# Designing a minibinder for an archaeal cofactor biosynthesis protein

The target is the dinitrogenase iron-molybdenum cofactor biosynthesis domain-containing protein from a Micrarchaeota archaeon.

Target sequence: MIEEYSFGRIVISGKEYSNDVILIGGKVYPEWWRRKGHFLSREDLGPILKAQIRTLIIGKGYNSVMRIGEDVREYCREKGIELIELGSREAVEKVNELMWGKRHATKDDADSAKPAKGIAAGIHLTC

Starting binder: PPPSDAELQEMLDMFRNMMKKVKNAKAKGMTPQQGEKIFEDFGDMYLIMREMMGGNAQQVIDRFKKELSEEEFQVFLAKQEYFGKKYQ

In silico complex, binder last:
């Protein structure tokens, strides 16, 4: 589960990441980058496009600067995916809630829960 | 108002996170795209910290001098000077 988040840093299941991440059913895809800096297009979803999910959580950055393209919204509508967009601190809390059944991380909680497979997230760590 | 201790720690953590990001990128062989993204992140960090410190820049400088290595502190000062001129 996500244990810590701050500008430019995220800790997931004891591992620290300095760049943006995708999570799908508890699996971390590190080094997530987008073709246009503060803009998310459908192509940028990467492995999410091949996953069977019901909910996609997008962390829009420390100051919520990232914008979400209409093509992403259309993709989610076409697939019946609930799109939840938040600033990245709130997104981390939502991922823990939906993927692991918790609003904040503890060591005991992380060990006791299997991640929900129908949940994916993309978390932008900086602005 | 002067930044709280929590705000000072947050600014210090932001800078340390960026220094670690640079270290990791250099260890892997930094691409021009990674360099450009890191430059943008430093600029964004500068603007966020400027808002947090308000008119109390000396307090932040004093805390960073105390907490960072001399090498890291000189990087911080160089970034502050560069982005201070850029975002005048």
């Amino acid at each position: 589960m996500i244990e810590e988040y701050s500008f430019g840093r995220i800790v997931i299941s004891g591992k620290e990441y300095s760049n943006d991440v995708i999570l799908i059913g508890g699996k971390v895809y590190p080094e997530w980058w987008r073709r246009k800096g503060h803009f998310l297009s459908r192509e940028d979803l990467g492995p999410i496009l091949k996953a069977q999910i019901r909910t996609l959580i997008i962390g829009k950055g420390y100051n919520s600067v990232m914008r979400i393209g209409e093509d992403v919204r259309e993709y989610c509508r076409e697939k019946g995916i609930e799109l939840i967009e938040l600033g990245s601190r709130e997104a981390v809390e939502k991922v823990n809630e939906l993927m692991w059944g918790k609003r904040h991380a503890t060591k005991d909680d992380a060990d006791s829960a299997k991640p929900a497979k129908g949940i994916a997230a993309g978390i932008h760590l900086t602005c | 108002p002067p930044p709280s201790d929590a705000e000072l720690q947050e600014m210090l953590d932001m800078f340390r996170n960026m220094m670690k990001k640079v270290k990791n990128a250099k260890a892997k062989g930094m691409t021009p795209q990674q360099g450009e993204k890191i430059f943008e992140d430093f600029g964004d960090m500068y603007l966020i910290m400027r808002e947090m410190m308000g008119g109390n820049a000396q307090q932040v400088i004093d805390r960073f001098k105390k907490e960072l290595s001399e090498e890291e502190f000189q990087v911080f000062l160089a970034k502050q000077e560069y982005f201070g001129k850029k975002y005048q």

All structures and outcomes here are computed predictions, untested by experiment.

## 1. N24K/D41N

Q: Is N24K/D41N likely to strengthen binding?

A: No, it probably weakens it greatly, so the starting binder remains the working design. Binder N24, on helix 1, hydrogen-bonds to target S18, while D41, on helix 2, hydrogen-bonds to target T126 and rests against it. The candidate has no reliable docked position. Lengthening the first side chain or removing the second's charge could be responsible.

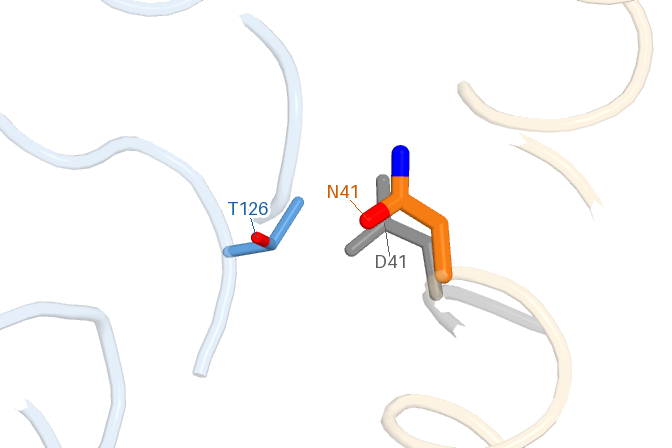
D41N beside target T126, with the old side chain in gray, the new one in orange and the target in blue. These views use one predicted model apiece and draw its polar contacts as dashes; the discussion ignores those that don't recur across predictions.

## 2. E7Q

Q: What does E7Q do to target engagement?

A: Engagement is probably stronger, and Q7 enters the working design. Neither glutamate nor glutamine at this helix 1 position touches the target consistently, so contacts do not explain the gain.

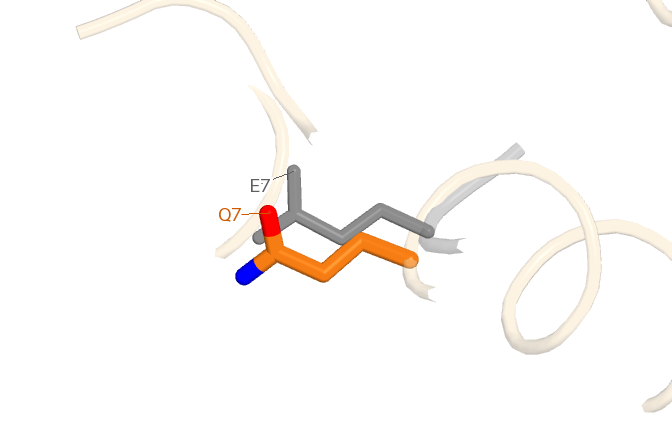
E7Q, with no target residue near enough to draw.

## 3. M14V

Q: Does M14V weaken binding?

A: Yes, severely in the prediction, and M14 stays. This helix 1 methionine lies against the aromatic ring of target F7. With valine, the binder cannot be placed with confidence. A short, branched side chain may fail to reach the ring, and valine also suits helices less well.

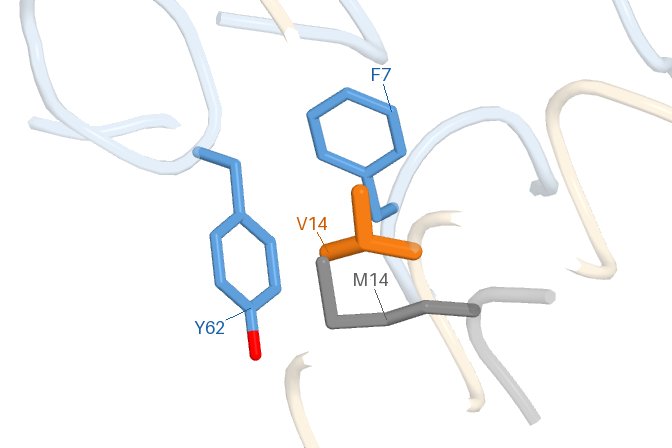
M14V with target F7 and Y62.

## 4. K20F

Q: Were the binder to carry K20F, how would it fare against the target?

A: Likely on par with the working design, which keeps K20. The helix 1 lysine lies along target E16 and forms a salt bridge with it, and phenylalanine preserves only the packing. Meanwhile, binder K21 gains a hydrogen bond to target N19, and binder N24 loses its bond to target S18. The salt bridge seems dispensable, at least with these adjustments.

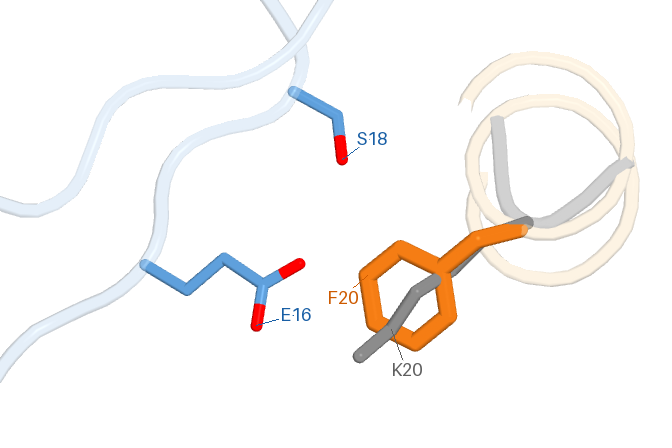
K20F with target E16 and S18.

## 5. E10F/M45R

Q: Is E10F/M45R likely to strengthen binding?

A: No, it probably weakens it sharply, and neither mutation is kept. Binder E10, on helix 1, hydrogen-bonds to target Y62, and M45, on helix 2, meets target F7. No dependable complex emerges for the candidate. Phenylalanine cannot replace that hydrogen bond, and arginine brings charge to a hydrophobic contact, so either might do the damage.

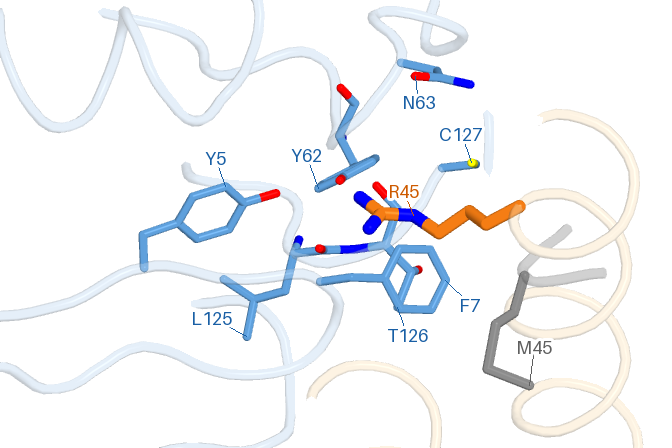
M45R laid onto the earlier design's pose, with target residues including F7, Y62, N63 and C127.

## 6. N17Y/K20R

Q: What follows from N17Y/K20R for target engagement?

A: Engagement is probably far weaker, so the working design stands. Binder N17, on helix 1, hydrogen-bonds to target S6 and the backbone of target F7, and touches target R9. Binder K20 pairs with target E16. The candidate's placement is uncertain. Since arginine keeps the charge and position 20 tolerated phenylalanine, the bulky tyrosine is the likelier cause, though it is not tested alone.

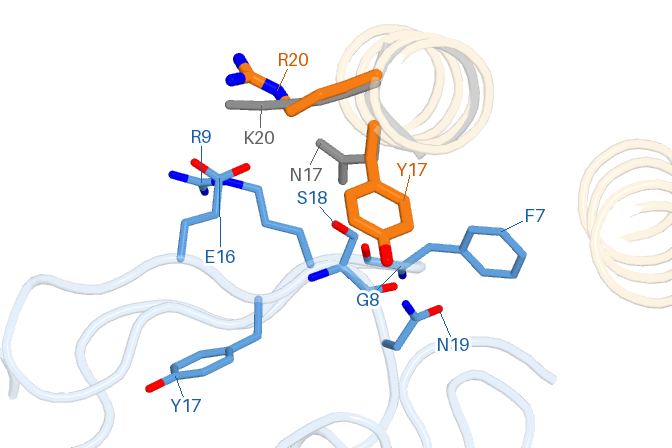
N17Y/K20R laid onto the earlier design's pose, with target F7, G8, R9, E16 and nearby residues.

## 7. D5E/K86L

Q: Does D5E/K86L weaken binding?

A: No, it is predicted to strengthen it, and both mutations are carried forward. Position 5, on helix 1, and position 86, on helix 4, make no lasting target contact before or after. Elsewhere, binder K21 now touches and hydrogen-bonds to target N19, and binder K37 bonds to the backbone of target R34. The effect appears indirect and cannot be assigned to either mutation.

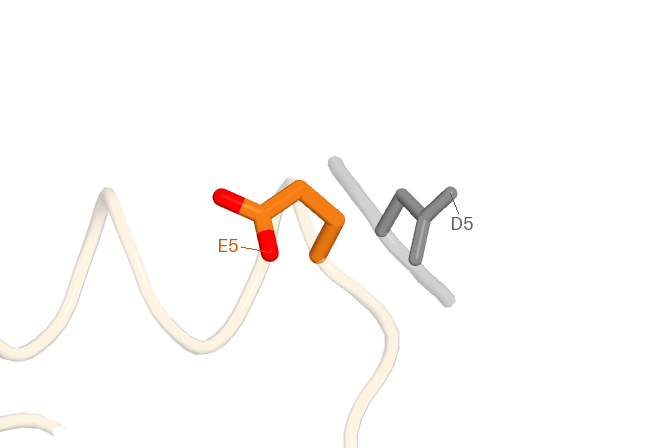
D5E, with no target residue within drawing range.

## 8. N24D/D41K

Q: How would a binder carrying N24D/D41K fare?

A: Likely much worse than the working design, which is unchanged. The binder's hydrogen bonds from N24 to target S18 and from D41 to target T126 give way to an unresolved binding mode. Aspartate adds a negative charge at 24, while lysine reverses the charge at 41 and cannot accept a hydrogen bond. As in candidate 1, the effects cannot be separated.

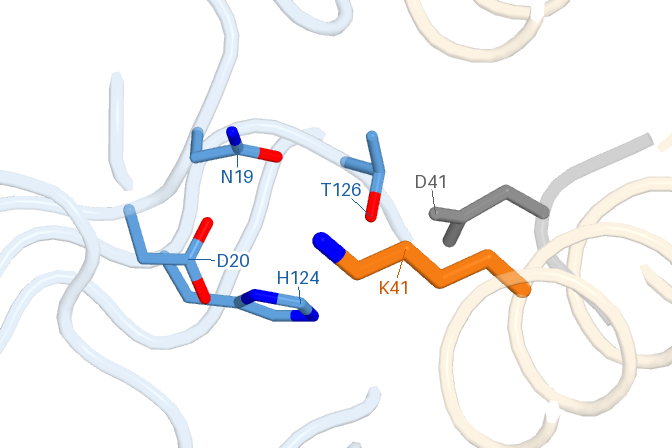
D41K with target N19, D20, H124 and T126.

## 9. N24H/M45F

Q: Is N24H/M45F likely to strengthen binding?

A: No, a large loss is predicted, and both mutations are dropped. In place of N24's hydrogen bond to target S18, histidine only grazes target S18 and E31. Phenylalanine scarcely reaches target F7, which M45 presses against. Binder K28 also loses its salt bridge to target E31, and binder K37 loses contact with target K36 and the R35 backbone. One or both rigid rings may keep the helices from seating closely.

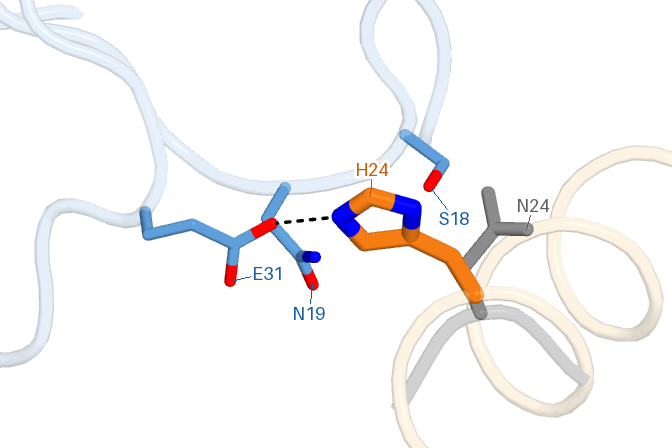
N24H with target S18, N19 and E31.

## 10. I48Y/M52K

Q: What is the consequence of I48Y/M52K for target engagement?

A: Engagement is probably weaker, so I48 and M52 remain. On helix 2, I48 nestles among target F7, Y62 and C127, whereas tyrosine contacts target N63 instead. M52 brushes target Y62, and lysine makes no steady contact. Binder N17 also loses its bond to target S6. Leaving the hydrophobic cluster plausibly costs the most, although the lysine may contribute.

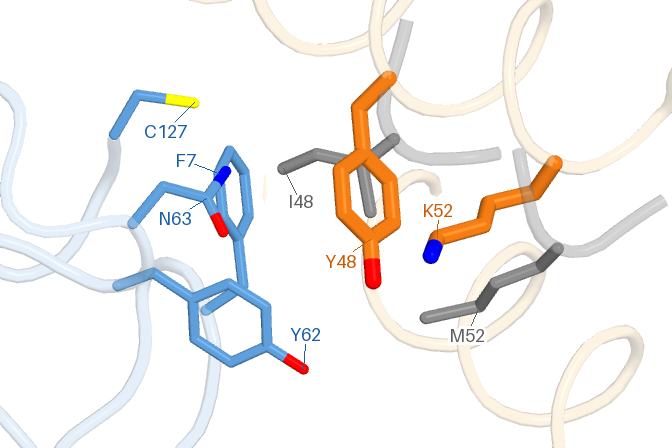
I48Y/M52K with target F7, Y62, N63 and C127.

## 11. M45A

Q: Does M45A weaken binding?

A: Yes, the predicted loss is large, and methionine is retained. Trimming this binder side chain removes the atoms that meet target F7, and no convincing docking remains. This mutation isolates position 45. Together with the arginine and phenylalanine candidates, it suggests a need for a long, flexible, nonpolar side chain.

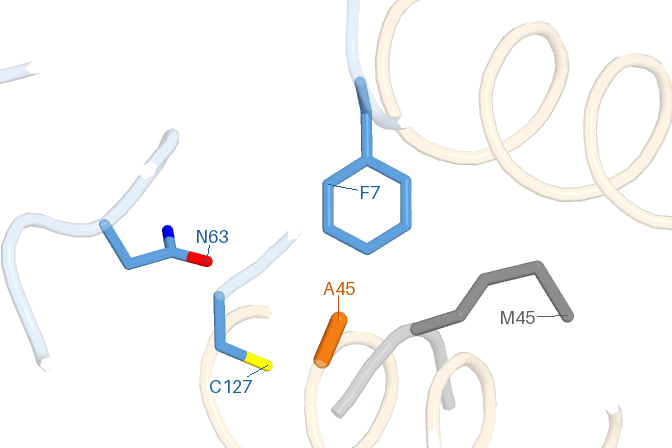
M45A with target F7, N63 and C127.

## 12. M14I/M45Y

Q: Were the binder to carry M14I/M45Y, how would it compare?

A: Likely far worse than the working design, so both methionines stay. Each contacts target F7, and with them replaced the binder finds no well-defined position. Isoleucine is branched like the earlier valine, and tyrosine is rigid like the earlier phenylalanine. Shape may matter as much as hydrophobicity here, though the blame cannot be divided.

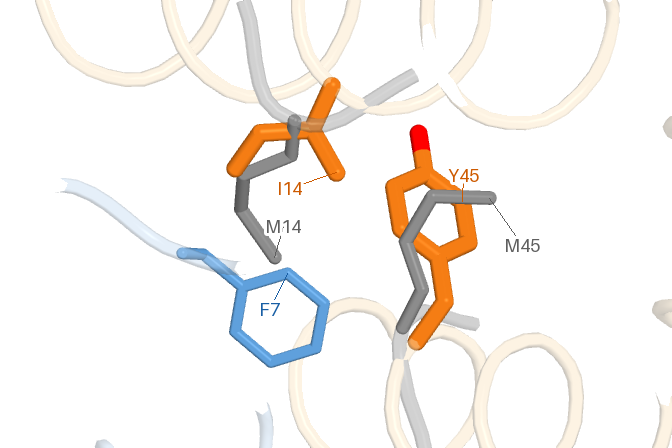
M14I/M45Y around target F7.

## 13. K21H/D41E

Q: Is K21H/D41E likely to strengthen binding?

A: No, it probably weakens it greatly, and the pair is discarded. Binder K21, on helix 1, touches and hydrogen-bonds to target N19, as binder D41 does with target T126. The candidate yields no trustworthy complex. Histidine lacks lysine's reach, while glutamate keeps aspartate's charge but extends it farther. Either could misalign a hydrogen bond.

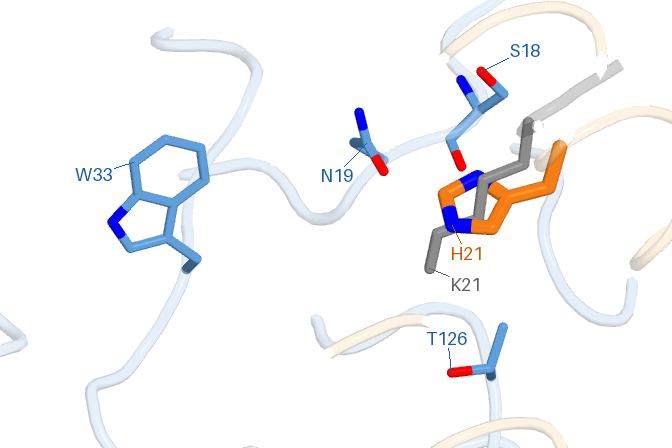
K21H with target S18, N19, W33 and T126.

## 14. Q34W

Q: How does Q34W affect target engagement?

A: Engagement is probably weaker, and Q34 stays. This helix 2 glutamine leans on target W33, while tryptophan spreads across target N19, E31 and W33. Binder Q33 gains contact with target W33, and binder K37 bonds to target T126. However, K37 loses target W33 and the R34 backbone, and binder K21 stops packing against target N19. The large ring seems to gain contact at its neighbors' expense.

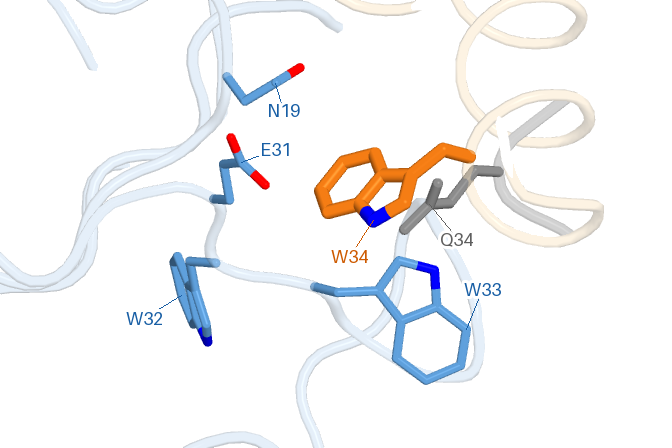
Q34W with target N19, E31, W32 and W33.

## 15. N17H

Q: Does N17H weaken binding?

A: Yes, heavily in the model, so N17 is kept. The binder's asparagine fits against target G8 and R9 while hydrogen-bonding to target S6 and the F7 backbone. Histidine leaves the docking in doubt. Its ring, like the earlier tyrosine's, probably cannot reproduce a compact amide's bonds so close to the target backbone.

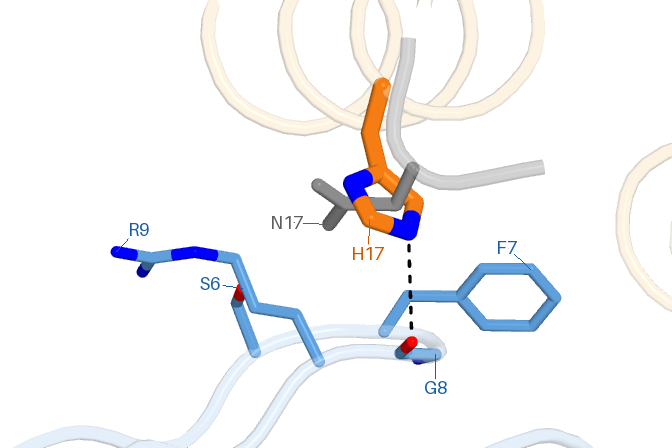
N17H with target S6, F7, G8 and R9.

## 16. E10A

Q: How would the binder fare with E10A?

A: Likely much worse than the working design, which retains E10. Alanine cannot form the glutamate's hydrogen bond to target Y62, and no credible binding arrangement is found. This suggests the bond is an important anchor, and its loss could also account for the E10F/M45R result.

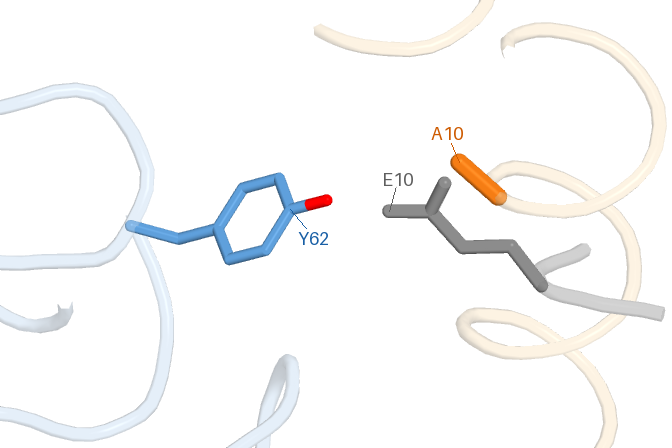
E10A with target Y62.

## 17. K37Q

Q: Is K37Q likely to strengthen binding?

A: Yes, likely, and Q37 joins the working design. On helix 2, the lysine contacts target W33, K36 and G37 and hydrogen-bonds to the backbones of target R34 and R35. Glutamine keeps all of this except the K36 contact. Binder K21 newly meets target W33, and binder Q33 meets target R35. A neutral amide may suit this positively charged loop by bonding without repulsion.

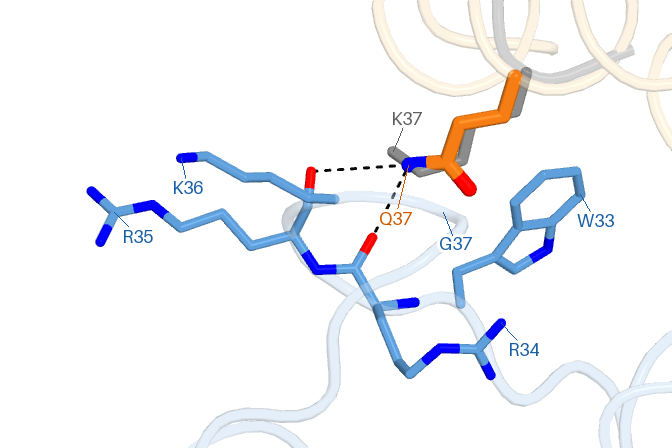
K37Q with target W33, R34, R35, K36 and G37.

## 18. Q33H

Q: What does Q33H mean for target engagement?

A: Probably no change in engagement, so Q33 stays. At this helix 2 position, glutamine and histidine both lie against target R35 and hydrogen-bond to its backbone. Either polar side chain appears able to do the job.

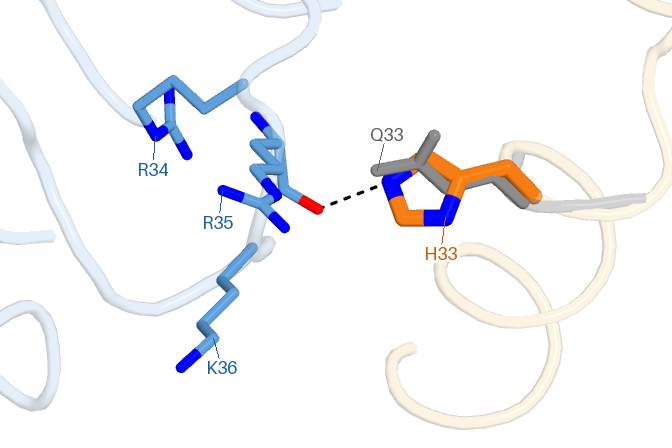
Q33H with target R34, R35 and K36.

## What the predictions favor

The best design carries D5E/E7Q/K37Q/K86L. Its modelled interface is confident, and it is predicted to bind far better than the starting binder.

Final binder: PPPSEAQLQEMLDMFRNMMKKVKNAKAKGMTPQQGEQIFEDFGDMYLIMREMMGGNAQQVIDRFKKELSEEEFQVFLAKQEYFGKLYQ

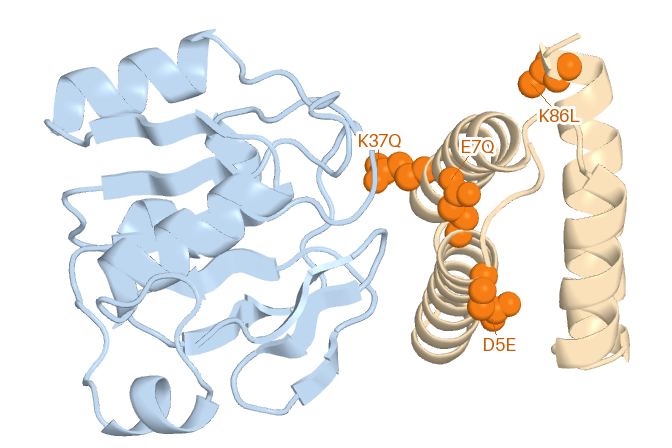
The final complex, with the target pale blue, the binder pale orange and side chains that differ from the start as orange spheres.

The predictions favor a close hydrophobic fit around target F7, supplied by binder M14, M18, M45 and I48. Methionine is preferred at 14 and 45, with a compact nonpolar residue at 48 that also reaches target Y62 and C127.

Around that patch, they favor glutamate at binder position 10 for target Y62 and asparagine at 17 for the target F7 backbone. Binder K21, N24 and D41, which finally bond to target N19, E31 and T126, are sensible to keep, though they are only mutated in pairs. Against the target's basic R34–K36 loop, neutral hydrogen-bonding side chains suit binder positions 33 and 37. Position 20 is more forgiving, and mutations away from the interface can help.

The changes to avoid are shortening or branching the methionines beside target F7, removing the partner of target Y62, and putting rings at binder positions 17 and 34, or probably at 45 and 48.